The target was an endonuclease from a Thermoproteota archaeon, with the sequence: MEIKEKGKKYERELVELLKKYGWHSRRIPASLLDVIATKNDRIAVFEVKFTKEEKIKILKEQVANLYDWLSFFSYYPKKEAIIAVKFKRKGWKFINVKEIKDYSISCDMINTWIPWE

The starting binder, a nanobody numbered sequentially along its chain, was: QVQLVESGGGLVQPGGSLRLSCAASGFTFDGRIVAWFRQAPGKEREGVSWLLVIIGVATYVDSVKDRFTISRHNANNTVYLQMNMLKPEDTAIYYCAAARLGRPSRGSSAFDYWGQGTQVTVSS

The two are predicted to dock like this:
Amino acid sequence: MEIKEKGKKYERELVELLKKYGWHSRRIPASLLDVIATKNDRIAVFEVKFTKEEKIKILKEQVANLYDWLSFFSYYPKKEAIIAVKFKRKGWKFINVKEIKDYSISCDMINTWIPWE
Amino acid sequence: QVQLVESGGGLVQPGGSLRLSCAASGFTFDGRIVAWFRQAPGKEREGVSWLLVIIGVATYVDSVKDRFTISRHNANNTVYLQMNMLKPEDTAIYYCAAARLGRPSRGSSAFDYWGQGTQVTVSS
């Protein structure tokens, strides 16, 4: 299965996880944005990755795309850009990316965003 | 054949209301931004409101904020613009447009599909 097809699987998994915790969420197929979600006055946009490795690099262009989408939604007072990585057999990591730069995300990092809060 | 058809324009007094409709045929709005643009006489076409249809999230230019609401019909391939508290400055031809996938742009160059427009005139 190609990486893109596995990405779609994990995008759907993330959407269901977000719905479980009260978010209104959808995949945006064939777009530069993987997942979007709203809850109350919050809007969160997600780059979704899957890896078999213990870390993955996220390029600043991908982070910039998240912020392009957030700037589009001027009505939300709480706008969040999230990298969501599914590490094979180690679960999800969620990183709130507050600067447009490259990130290296590892399976042992502390989450800086969580869906249940 | 892809088509966007606007309806609901007309003449209205200042302070009045109108609801514009945009019906699509030949494609679905899923995954697209649908927008309303307007063009007043002697002015450039400007965006008014944008809707990311799949999740129902909207944005607006400041001049129509709290007066206009963009929304979609749940069961139909139709987007609405509810215009309340209309002012003479809102007089324009209003166009429905749909963006190609994958672009969060508000600018008209990001929109591939356009309706023919519907006239809104706000005059006492």
């Amino acid at each position: 299965m190609e990486i893109k097809e596995k990405g779609k699987k994990y995008e759907r998994e993330l959407v269901e996880l977000l719905k479980k915790y009260g978010w209104h969420s959808r995949r945006i197929p064939a777009s530069l944005l993987d997942v979007i979600a709203t809850k109350n006055d919050r809007i969160a946009v997600f780059e979704v990755k899957f890896t078999k490795e213990e870390k993955i690099k996220i390029l600043k262009e991908q982070v910039a795309n998240l912020y392009d989408w957030l700037s589009f939604f001027s009505y939300y007072p709480k706008k969040e850009a999230i990298i969501a990585v599914k590490f094979k057999r180690k679960g999800w990591k969620f990183i709130n990316v507050k600067e447009i730069k490259d990130y290296s995300i590892s399976c042992d990092m502390i989450n800086t965003w969580i869906p249940w809060e | 054949q892809v088509q966007l058809v606007e309806s609901g324009g007309g003449l209205v007094q200042p302070g009045g209301s109108l609801r514009l409709s945009c019906a699509a045929s030949g494609f679905t709005f899923d995954g697209r931004i649908v927008a309303w643009f307007r063009q007043a006489p002697g002015k450039e076409r400007e965006g008014v409101s944008w809707l990311l249809v799949i999740i129902g999230v909207a944005t607006y230019v400041d001049s129509v904020k709290d007066r206009f609401t963009i929304s979609r019909h749940n069961a139909n391939n139709t987007v609405y613009l509810q215009m309340n508290m209309l002012k003479p400055e809102d007089t324009a031809i209003y166009y429905c447009a749909a963006a190609r996938l994958g672009r969060p742009s508000r600018g008209s160059s990001a929109f591939d599909y356009w309706g023919q427009g519907t006239q809104v005139t706000v005059s006492s």

All structures and binding effects were computed predictions, not experimental measurements.

The first candidate combined L52M and V57F in CDR2 with R103F and P104W in CDR3. L52 had rested against target W69 and F73, V57 against target F73 and Y76, and P104 against target D68, W69 and F72, while R103 had grazed target W69. For predicted binding, the combination was highly detrimental. No reliable complex emerged, perhaps because bulkier side chains crowded the aromatic surface, although no single change could be blamed.

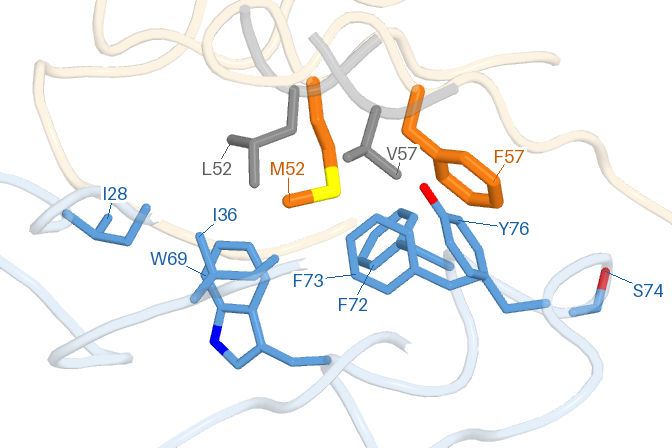
L52M and V57F near target W69, F73 and Y76, with old side chains gray, new ones orange and target residues blue. Here and below, any dashes link polar atoms that lie close in one sampled model; some don't hold up in repeat predictions, and the text doesn't count them.

D30E lengthened a CDR1 side chain that had no persistent target contact. The variant's predicted affinity was maintained. E30 also stayed free of the target, and the parent sequence was kept.

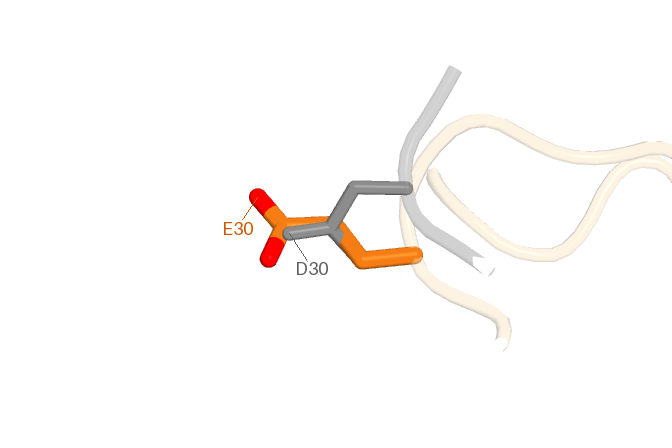
D30E, with no target residue close enough to draw.

L52P replaced the leucine lying against target W69 and F73. In its presence, modelled binding appeared greatly diminished. The binder could not be placed with confidence; proline probably removed hydrophobic contact and distorted the CDR2 backbone.

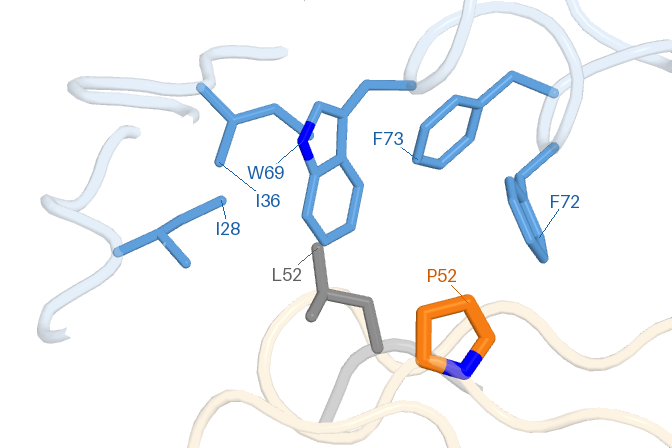
L52P near target W69, F72 and F73.

I33A shortened a CDR1 residue that touched target F72. Computed binding deteriorated sharply versus the parent sequence. No dependable binding mode remained, suggesting that a methyl group was too small to support the target ring.

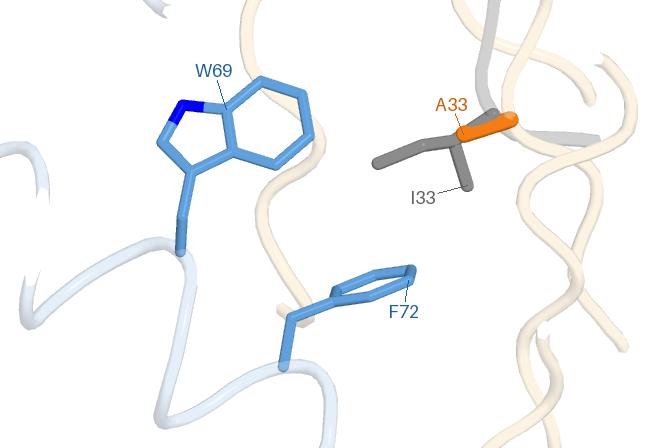
I33A near target W69 and F72.

V57A trimmed the CDR2 valine beside target F73 and Y76. The variant was predicted to associate about as readily as the parent sequence, which was retained. Alanine still reached both rings and apparently sufficed, although binder T59 lost contact with target F72.

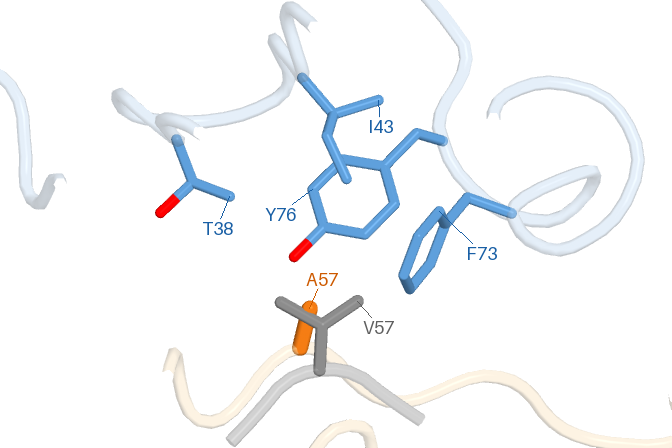
V57A near target F73 and Y76.

The next candidate carried G102S, R103K, P104V and R106N in CDR3. G102 had brushed target A30 and S31, and R103 target W69; P104 had covered target D68, W69 and F72, while R106 had lain against target F72 and hydrogen-bonded to its backbone. As far as predicted binding went, the set was detrimental. V104 kept the proline's partners and S102 grazed target L32, but K103 made no lasting contact, N106 lacked the hydrogen bond, and binder T59 left target F72. The missing bond plausibly contributed, though its effect was not isolated.

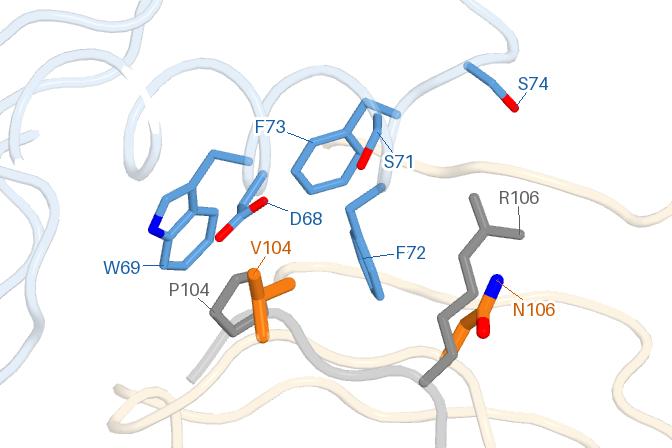
P104V and R106N near target D68, W69 and F72.

G31F and I33K in CDR1 accompanied S105F and R106E in CDR3. G31 and S105 had lightly touched target I28 and F72, respectively, while I33 and R106 had both engaged target F72. Predicted affinity decreased steeply, and no credible complex formed. New charges beside the nonpolar target ring may have been costly, as may the added phenylalanine bulk.

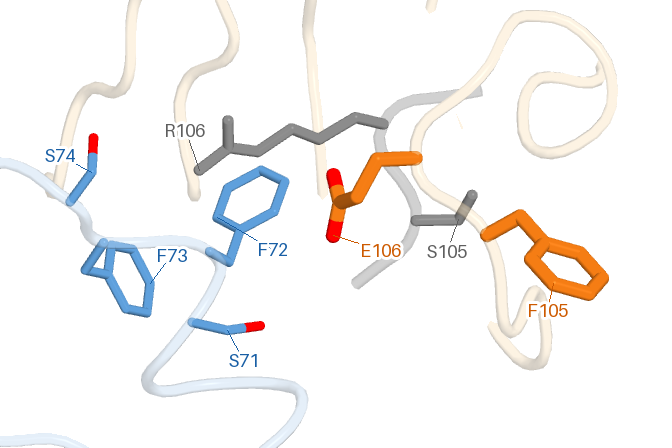
R106E and S105F near target F72 and S74, with the variant superimposed on the parent pose.

Another candidate combined T28S and D30E in CDR1 with G102T and S109E in CDR3. Of the original residues, only G102 had reached the target, faintly, at A30 and S31. With these changes, modelled binding appeared unaffected, and none was adopted. T102 merely skimmed target A30 and L32, the others remained unengaged, and binder T59 lost target F72, so the interface seemingly gained little.

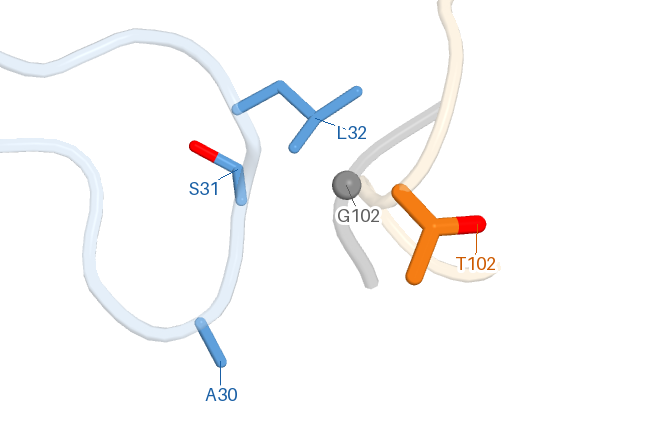
G102T near target A30, S31 and L32.

F111Y added a hydroxyl to a CDR3 residue without sustained target contact. Predicted binding improved over the parent sequence, and the change was carried forward. Y111 made no sustained contact either, so the contacts did not explain the gain.

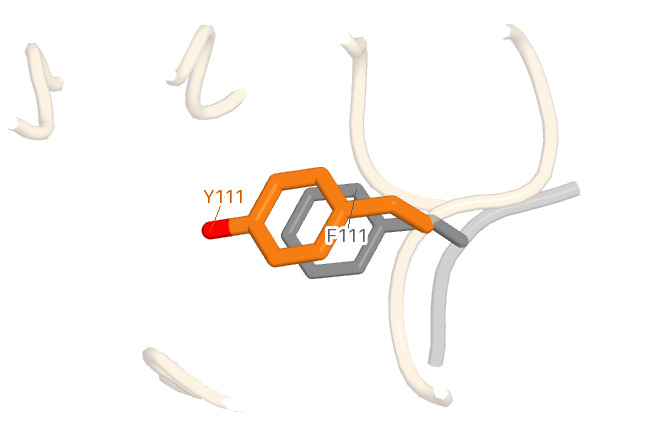
F111Y, with no target residue within drawing distance.

G102T was then made alone, at a glycine that now grazed target A30, S31 and W69. The variant was expected to associate more readily and became the parent sequence. T102 formed a backbone-to-backbone hydrogen bond with target A30 and settled against target S31 and W69, while binder L52 reached target I28. Threonine may have steadied CDR3 against this target loop. That benefit seemed to depend on context, since the earlier combination containing G102T, which lacked Y111, had brought no gain.

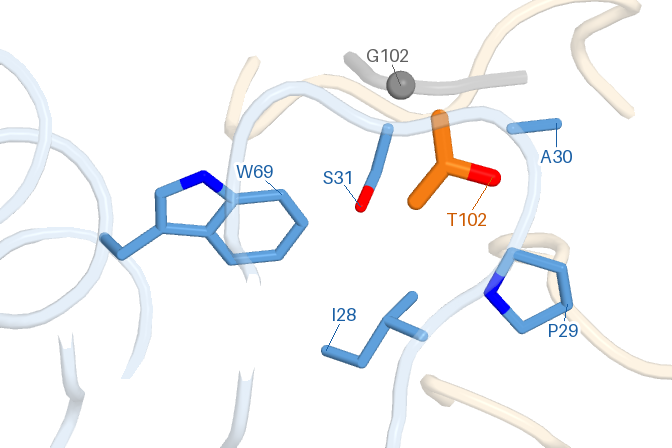
G102T near target A30, S31 and W69.

W50V replaced the CDR2 tryptophan adjoining target F72. In terms of computed binding, it was severely detrimental. V50 still touched that ring, but binder I33 lost target W69 and F72, and binder L52 lost target I28. The large indole had probably also held its neighbours in position.

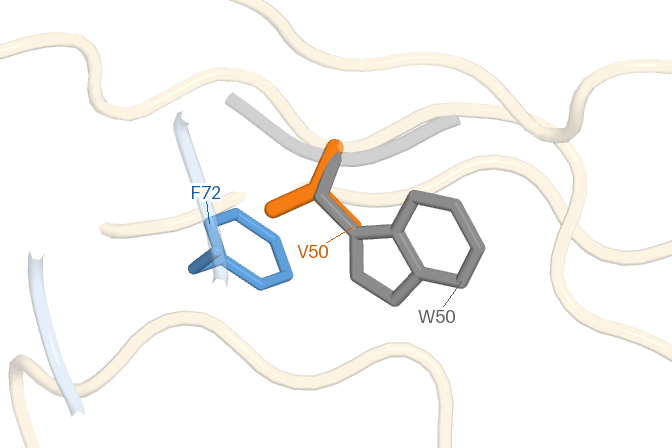
W50V near target F72.

I55P in CDR2 was combined with T102V, P104T and S105N in CDR3. I55 had contacted target strand residues H24, S25, R26 and I36, with a backbone hydrogen bond to H24. T102 had engaged target A30, S31 and W69, P104 target D68, W69 and F72, and S105, marginally, target F72. The variant's modelled affinity decreased greatly. P55 retained only target I36, V102 only target W69, and T104 lost target F72; a hydrogen bond from binder D62 to target Y75 also disappeared. Proline, which lacks an amide hydrogen, may have suited the strand poorly, but the losses were widespread.

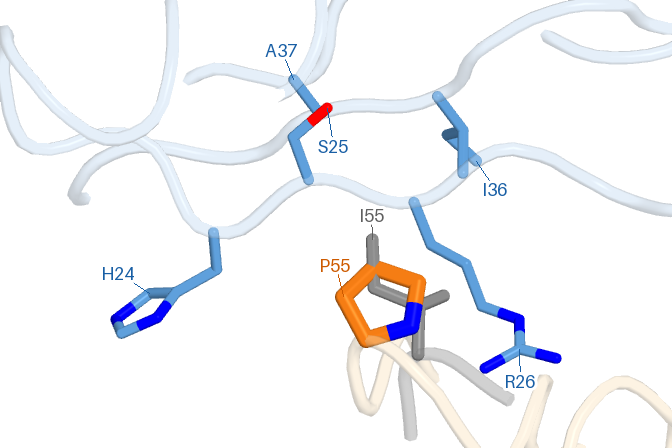
I55P near target H24, S25, R26 and I36.

V57A was next joined by L101P, R106K and A110E in CDR3. V57 had met target F73 and Y76, L101 had brushed target A30, R106 had hydrogen-bonded to target S74 and the F72 backbone, and A110 had lacked a regular partner. Predicted binding appeared essentially unchanged, so the parent sequence stood. A57 and K106 preserved the existing contacts, suggesting that lysine could stand in for arginine. P101 reached target W69 and binder Y60 reached target Y75, gains possibly offset by contacts lost at binder I33, L52 and D62.

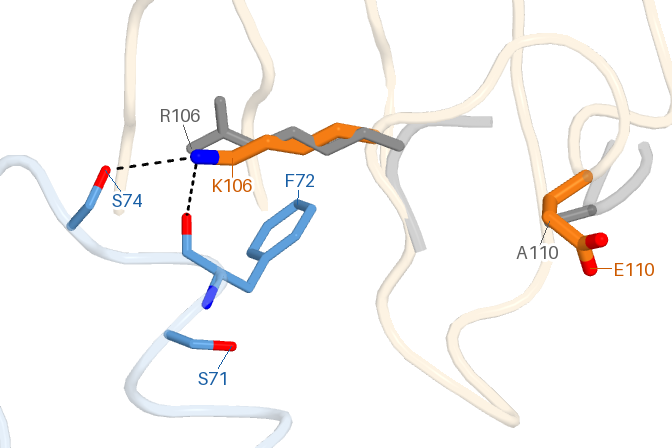
R106K and A110E, shown with target S71, F72 and S74.

L101P alone replaced the leucine that skimmed target A30. Computed binding held steady versus the parent sequence, which was kept. P101 lay against target I28 and S31, binder R103 met target L32, and the backbone bond of binder T102 moved from target A30 to L32. Because T102 also lost target S31 and binder I33 lost target W69, this looked like an even exchange.

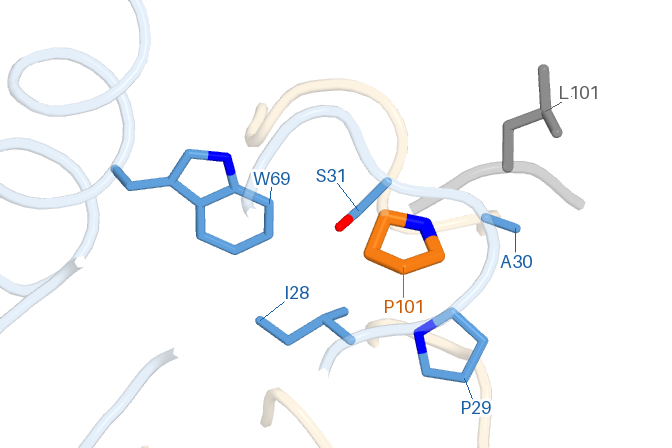
L101P near target I28, A30 and S31, with the parent binder superimposed on the new pose.

I33L altered the branching of a side chain then touching target W69 and F72. The variant was predicted to associate about as readily as the parent sequence and was not adopted. L33 kept only target F72, while binder T59 gained target F73. Set beside the alanine result, this suggested that hydrophobic bulk mattered more than exact shape.

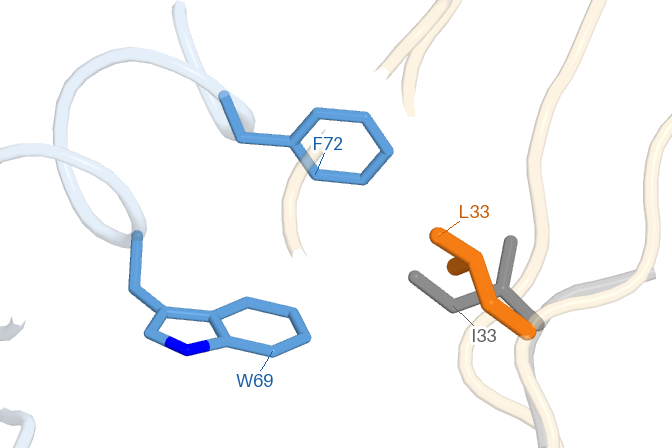
I33L near target W69 and F72.

A further candidate combined F29L, D30E, V57A and L101P. F29 and D30 in CDR1 had lacked stable contacts, V57 had adjoined target F73 and Y76, and L101 had grazed target A30. For predicted binding, the combination was beneficial, and it was carried forward. E30 formed a salt bridge with target R26, A57 kept both rings, and binder Y60 gained target Y75. CDR3 rearranged much as with L101P alone, while binder I33 lost target W69 and binder L52 lost target I28. Glutamate's longer reach may have helped, but D30E, V57A and L101P had each been neutral alone and F29L was never isolated, so the gain belonged to the set.

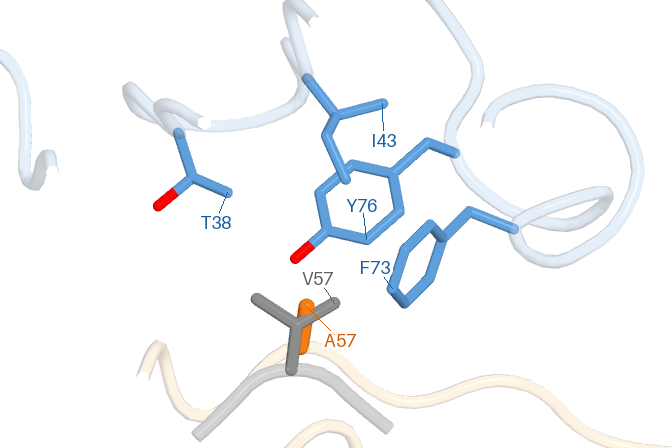
V57A near target F73 and Y76.

I54D and I55M in CDR2 were paired with P104F and R106F in CDR3. I54 had touched target R26 and P29, with a backbone hydrogen bond to R26, and I55 had spanned target H24, S25, R26 and I36. P104 and R106 had flanked target F72, the arginine also bonding to target S74. Predicted affinity fell drastically, leaving no trustworthy bound arrangement. Lost nonpolar contact in CDR2, crowding in CDR3 and removal of the arginine's hydrogen bonds were all possible causes.

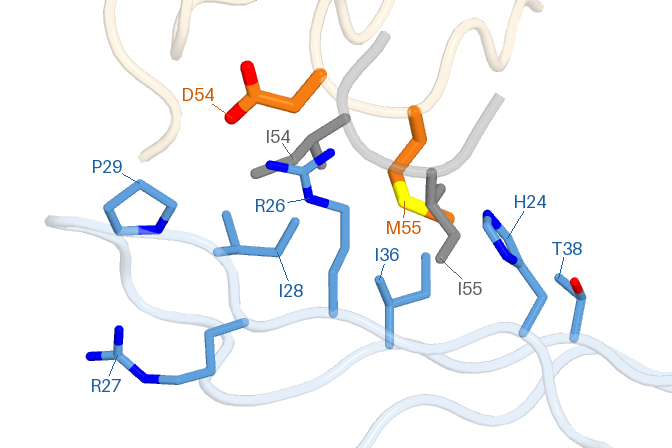
I55M and I54D near target H24, R26, P29 and I36.

The best design overall carried F29L, D30E, V57A, L101P, G102T and F111Y. Its interface was modelled confidently, and it was predicted to bind far better than the starting nanobody.

Its sequence was: QVQLVESGGGLVQPGGSLRLSCAASGFTLEGRIVAWFRQAPGKEREGVSWLLVIIGAATYVDSVKDRFTISRHNANNTVYLQMNMLKPEDTAIYYCAAARPTRPSRGSSAYDYWGQGTQVTVSS

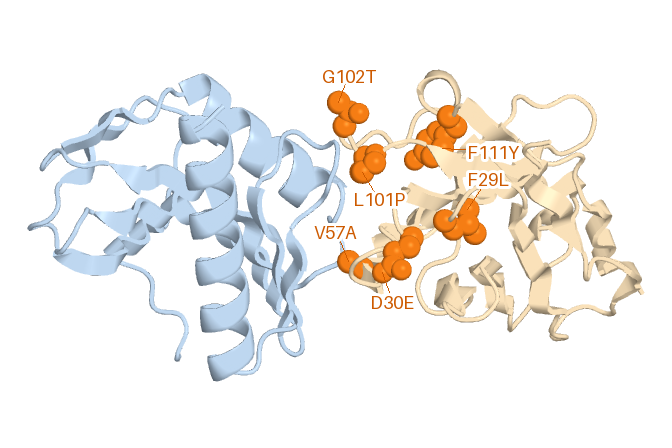
The whole final complex, with the target pale blue, the binder pale orange and side chains differing from the start as orange spheres.

Taken together, the predictions favored a closely fitted hydrophobic surface over target W69, F72 and F73. On the binder, this meant tryptophan at 50, isoleucine or leucine at 33 and leucine at 52, with valine or alanine sufficient at 57. Proline at 104 and a long, positive hydrogen-bond donor at 106 also seemed preferred, although both positions were varied only in combinations. Nonpolar binder I54 and I55 covered the target strand around R26, while framework Y60 and K65 met target Y75.

Predicted gains arose around this core: threonine at binder 102 against the target A30 to L32 loop, tyrosine at binder 111 for reasons unexplained, and a combination that placed binder E30 opposite target R26. The models argued against shrinking binder 33 or 50 and against proline at 52. Less certainly, since the evidence came from combined changes, they disfavored proline at binder 55, charge at 33 or 54, large aromatics at 104 and loss of the basic side chain at 106.